The starting design is an 89-residue minibinder that lays its first and third helices against a largely helical surface of the TnpV protein from Actinomycetes.

Target sequence: MEGMTMNQFGADAEKHWKGIRAEEYALIEDPTRYFTELGERIAAEIERRTNEQERQQKAGQSEDFMANLAGLNNVAMTVRDDVMREMAFTEPGTTM

Starting binder sequence: SLSEEEKIKALLRLFNYIGYQMRVPPGEYPPEEGEGLMKEVIESYKDEPEKLRQIIDYAKKFIDNQKFEYPENKEILEKQLEALEELLQ

Computed backbone of the complex, before any changes:
Amino acid sequence: MEGMTMNQFGADAEKHWKGIRAEEYALIEDPTRYFTELGERIAAEIERRTNEQERQQKAGQSEDFMANLAGLNNVAMTVRDDVMREMAFTEPGTTM
Amino acid sequence: SLSEEEKIKALLRLFNYIGYQMRVPPGEYPPEEGEGLMKEVIESYKDEPEKLRQIIDYAKKFIDNQKFEYPENKEILEKQLEALEELLQ
Repeated sequence: MEGMTMNQFGADAEKHWKGIRAEEYALIEDPTRYFTELGERIAAEIERRTNEQERQQKAGQSEDFMANLAGLNNVAMTVRDDVMREMAFTEPGTTM
Repeated sequence: SLSEEEKIKALLRLFNYIGYQMRVPPGEYPPEEGEGLMKEVIESYKDEPEKLRQIIDYAKKFIDNQKFEYPENKEILEKQLEALEELLQ
């Protein structure tokens, strides 16, 4: 039953499919399960890439703490956007 | 004390949460998870209150300058940051 709680990555992906890929969405037998599971995979990939970025950002920190915060914020947003683009928005519809 | 790695990870998770709240419908994320991330930031910077103040100020300014698809989420974030700020007192 834990799979019944869709995270926001799955919800965002579902919203995208309903709006842009309506015919493909309509073919999904259990959309709640599909997007709940996809959301969990997306969350895991974001965590993995965030851990990689953590190591790189440690080396790049400067004495200007406010600039460091802006850099970390940009990295966090970039990781999320990249993963969503790659995993939520480019699935089977791109292969025709 | 906590390592620099743990501090950077806490900040990345906080900013990921803020970015999430900018785009998704309200109520889709358990509020206690957001509060947990805020507490991790406090714990990571408890010996550096000037930096913790800067983190809060940065987050408030960033949120104020962003477009939220759902304005309710902006209010949630503001309340969470205010609660964090009260713990500095």

On binder helix 1, I8 and L12 sit against the stretch around target E54, while L11 and F15 cover target L69 and L72. Farther along, binder Y20 meets target Q8 and F9. Helix 3, with Y45 from helix 2, surrounds target F65 and continues past target M66, L69 and N73. All structures here are computed, and each gain, loss or lack of change in binding is a prediction rather than a measurement.

The first candidate carries F15S in binder helix 1 and is predicted to bind more weakly. The phenylalanine ring lies against target L69, L72 and N73. Serine hydrogen-bonds to N73 but reaches neither leucine, and the new polar contact apparently cannot repay the lost hydrophobic burial. The starting design remains the baseline.

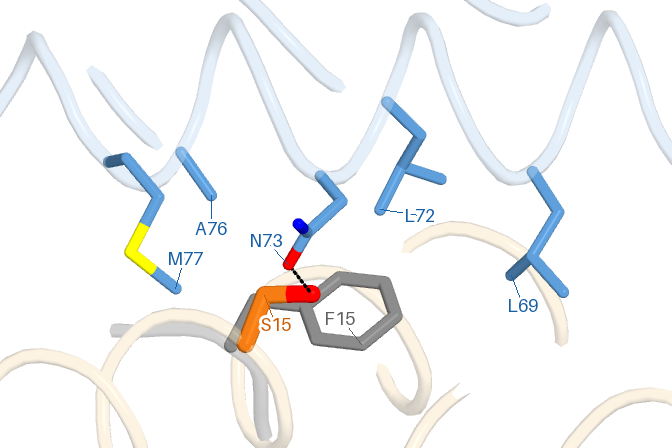
F15S beside target L69, L72, N73, A76 and M77, with the old side chain in gray, the new one in orange and target residues in blue. Dashes in these pictures mark polar contacts in a single prediction; some don't hold up in repeat predictions, and the text doesn't count them.

With F15D at the same position, predicted affinity decreases sharply. The binder can no longer be placed reliably, so there are no new contacts to read. A likely cause is the cost of stripping water from a carboxylate next to the target leucines that the ring covers.

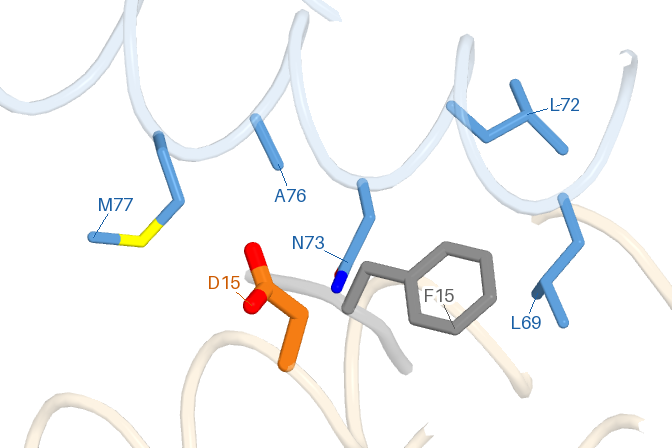
F15D with target L69, L72, N73, A76 and M77.

V24A, in the binder loop after helix 1, is expected to give a stronger binder. Valine rests on target Q8, whereas alanine only grazes it, and binder E28 gains a hydrogen bond to the Q8 backbone. The smaller side chain may let the loop settle into a better position. V24A is carried forward in the new baseline.

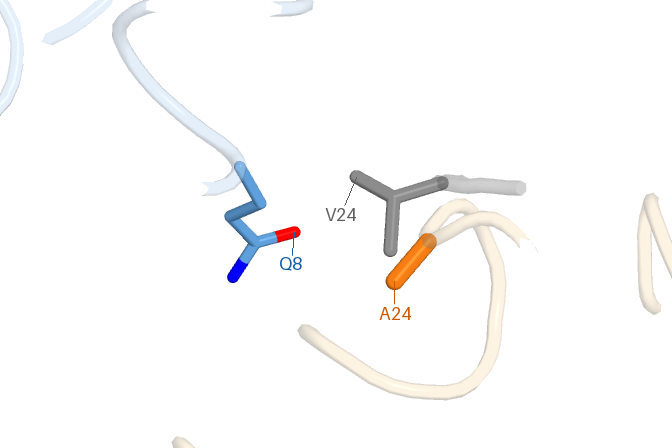
V24A next to target Q8.

The next candidate has F15R, and the modelled interaction gets much weaker. The ring's contacts with target L69, L72 and N73 give way to a complex with no dependable arrangement. Arginine is large, so size alone seems insufficient here: its charged tip is probably a poor partner for the leucines.

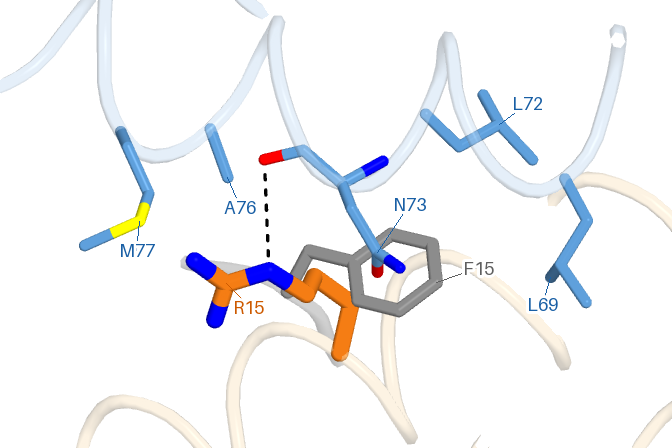
F15R among target L69, L72, N73, A76 and M77.

When F15A and G19A are made together in helix 1, predicted affinity decreases. Binder A15 loses both target leucines and only skims N73 and A76. Binder G19 hydrogen-bonds through its backbone to target R80, while A19 instead leans on M77 and R80. Binder Y58 also loses its hydrogen bond to target N73. Removing the ring and crowding the glycine site could both contribute.

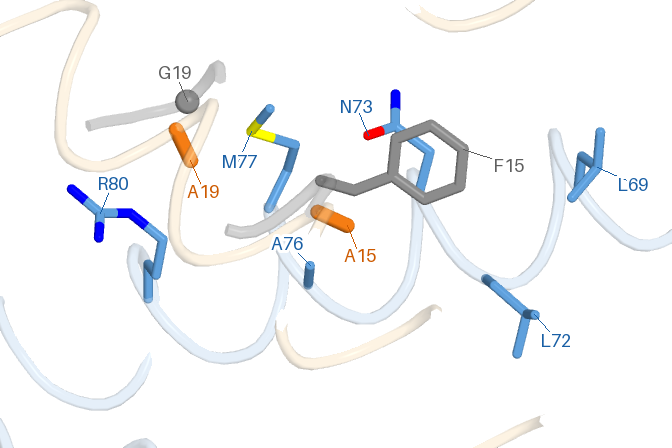
F15A and G19A facing target L69, L72, N73, A76, M77 and R80.

The loop replacement E28D leaves predicted affinity about the same. Aspartate, one methylene shorter, loses close contact with target N7 and Q8 and the hydrogen bond to the Q8 backbone. Binder Y20 now bonds to that backbone, and binder R23 forms a salt bridge with target D12, which may compensate. The baseline keeps E28.

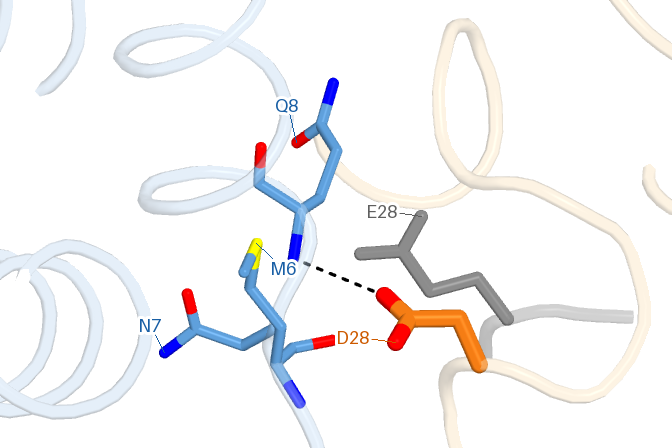
E28D near target M6, N7 and Q8.

K51D, in helix 3, is predicted to bind about as tightly as the baseline. Both lysine and aspartate lie against target F65, suggesting that charge matters little to this contact. Elsewhere, binder R23 pairs with target D12, and binder F15 slips off target L69. The replacement is not kept.

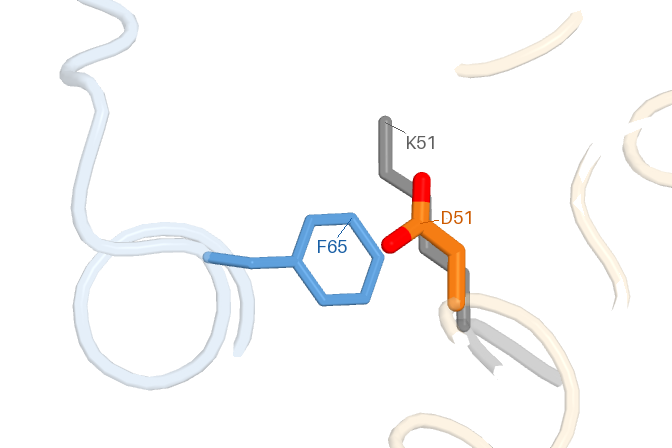
K51D beside target F65.

A candidate combining S1W at the N-terminus with F62T in helix 3 is expected to be a weaker binder. Binder position 1 hardly reaches target K58 with either side chain. Binder F62 covers target N73 and M77, but threonine retains only a glancing contact with N73. Losing that aromatic surface is the more visible explanation, although neither replacement is tested alone.

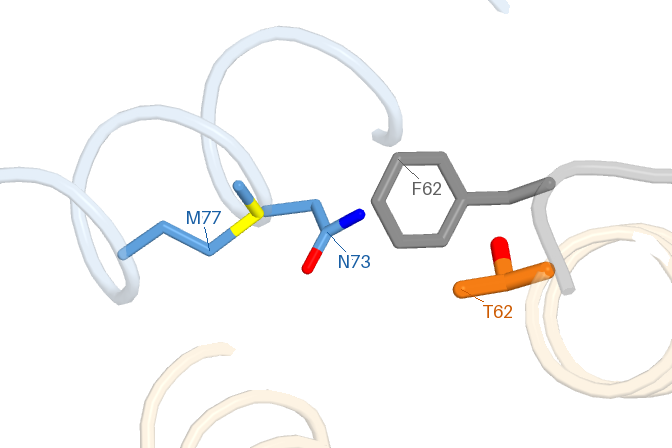
F62T with target N73 and M77.

K51F and Q54F put two aromatic rings on helix 3, and predicted affinity decreases greatly. In the baseline, both binder residues touch target F65, and Q54 also meets target M66. The candidate has no trustworthy docked position, so contacts cannot explain the result. Two rigid rings may simply be too bulky, even beside a hydrophobic patch.

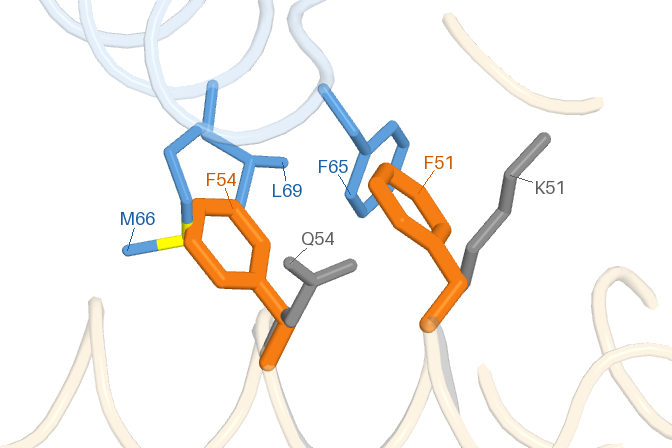
Q54F and K51F, laid onto the baseline pose, with target F65, M66 and L69.

With Y58E and F62Y, also in helix 3, the binder is predicted to bind far more weakly. Binder Y58 spans target M66, L69, A70 and N73 and hydrogen-bonds to N73, while glutamate keeps only L69. Tyrosine at binder position 62 holds on to target N73 but loses M77. Together, the replacements probably uncover too much nonpolar surface while bringing a charge close to it.

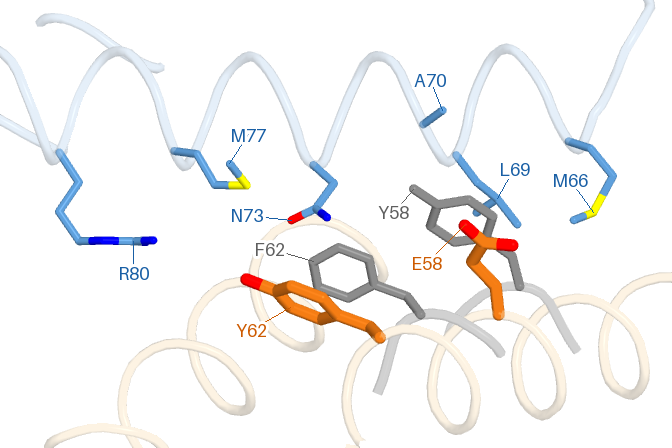
Y58E and F62Y against target M66, L69, A70, N73, M77 and R80.

Pairing E5K with F15P in helix 1 makes the modelled interaction much weaker. Binder E5 lies by target E54 and forms a salt bridge with K58, but the binder shifts and K5 ends up on target L72. Binder P15 keeps only target N73, and binder I8 leaves target E54, Q57 and K58 for F65 and N68. Proline removes the ring and tends to distort helices, which could drive the shift, though the charge reversal may share in it.

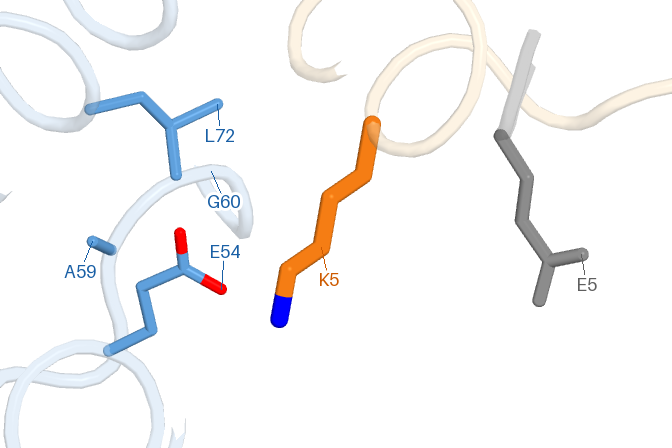
E5K with target E54, A59, G60 and L72, the old binder laid onto the new pose.

E4D, near the start of helix 1, makes no appreciable difference to predicted binding. Either acid only brushes target K58, so shortening the side chain changes little at the interface. The baseline is still the V24A design.

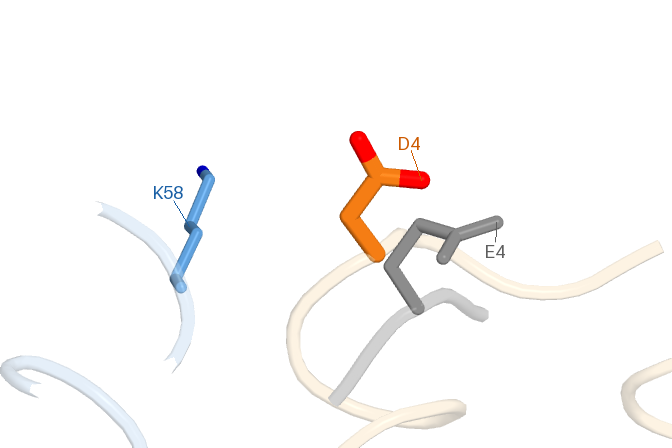
E4D near target K58.

The candidate with N16R in helix 1 and P25N in the following loop is predicted to bind more tightly. Binder N16 scarcely reaches target T50 and A76, whereas arginine lies along E47 and T50, where its length and positive charge plausibly suit the acidic neighbourhood. Binder N25 hydrogen-bonds to the backbone of target M6, where proline has no lasting contact. Binder R13 also gains a salt bridge with target E54, binder L12 trades target T50 for Q53, and binder Y20 moves its packing from target Q8 to I46. The benefit cannot be assigned to either replacement alone, and both join the baseline.

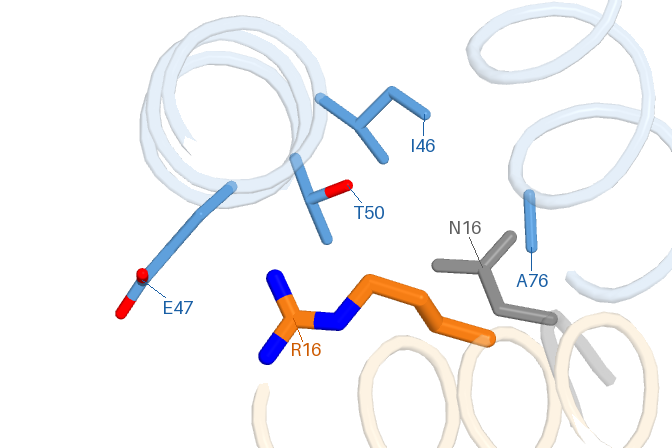
N16R with target I46, E47, T50 and A76.

Predicted affinity decreases steeply with E28S in the loop and I55K in helix 3. In the baseline, binder E28 touches target N7 and bonds to the Q8 backbone, while binder I55 nestles against target F65 and L69. No reliable complex emerges for the candidate. Because E28D gives up the same hydrogen bond at little cost, a lysine in the hydrophobic patch is the likelier cause, but this is an inference.

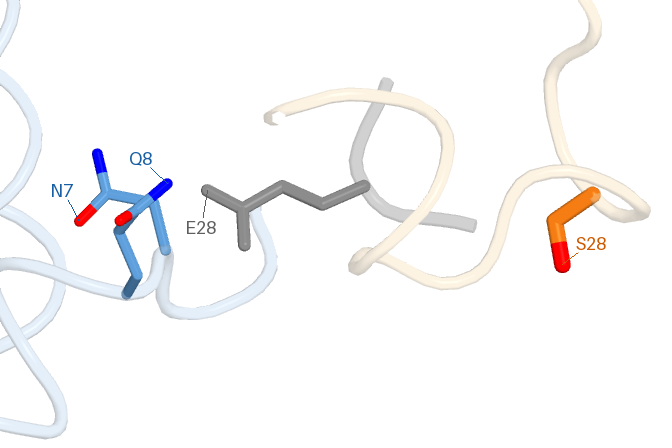
E28S, laid onto the baseline pose, beside target N7 and Q8.

R23D reverses a charge at the end of helix 1 and is expected to give a much weaker binder. Arginine sits near the like-charged target R80, but aspartate ends up at the fringe of another like charge, target D12, with which arginine pairs in several models. Distant contacts also disappear, including binder I8 with target Q57 and binder L11 with target L72. Repulsion from D12 may unsettle the whole helix. R23 stays.

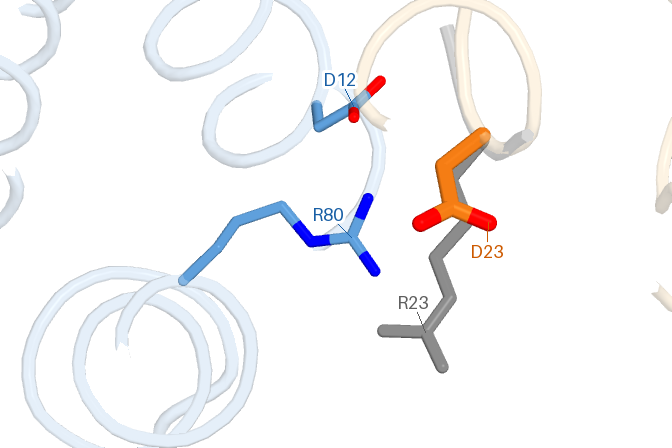
R23D with target D12 and R80, the old binder laid onto the new pose.

With G19N in helix 1, the modelled interaction gets far weaker. Asparagine hydrogen-bonds to target N73 and touches M77, in place of glycine's backbone bond to R80. Meanwhile, binder L12, R13 and R16 lose their contacts with target Q53, E54 and E47, respectively. A side chain here probably keeps the helix from seating closely, which also fits the candidate containing G19A.

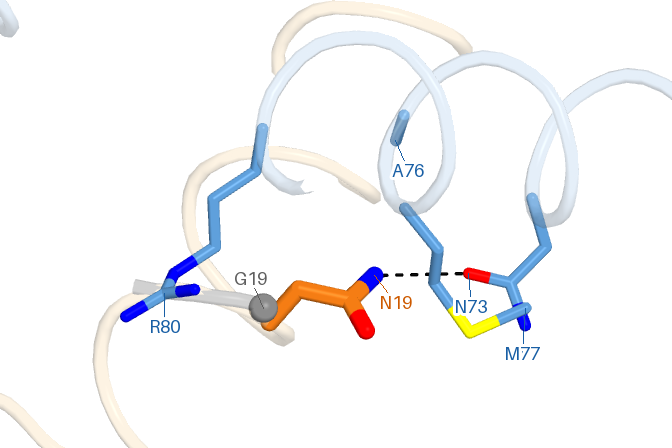
G19N among target N73, A76, M77 and R80.

The best design overall carries V24A, N16R and P25N, and is predicted to bind much more tightly than the starting design, with a confidently modelled interface.

Final binder sequence: SLSEEEKIKALLRLFRYIGYQMRANPGEYPPEEGEGLMKEVIESYKDEPEKLRQIIDYAKKFIDNQKFEYPENKEILEKQLEALEELLQ

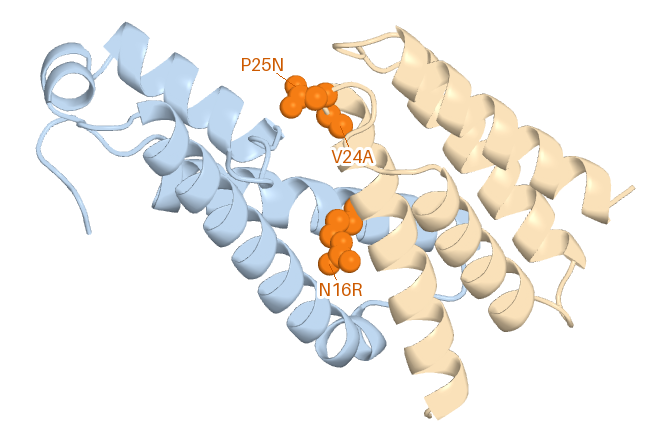
The whole final complex, with the target in pale blue, the binder in pale orange and the side chains that differ from the start as orange spheres.

Against this target, the predictions favor hydrophobic cover over the patch formed by F65, M66, L69 and L72, extending to N73 and M77. Binder I8, L11, L12 and I55 supply aliphatic side chains on and around it, and F15, Y58 and F62 supply aromatic rings. The evidence is clearest for F15, where serine, aspartate and arginine each lower predicted affinity. Support for I55, Y58 and F62 comes from paired replacements, and for the others from contacts alone.

Around that core, the predictions favor glycine at binder position 19, arginine over aspartate at 23 and a small side chain at 24. They also favor a long, positive side chain at 16 near target E47, combined with a residue at 25 that can hydrogen-bond to the target backbone. Binder positions 4, 28 and 51 tolerate aspartate without benefit. The changes to avoid are charges or small side chains in the hydrophobic core, proline in the middle of helix 1, added bulk at 19, and aromatic rings at both 51 and 54.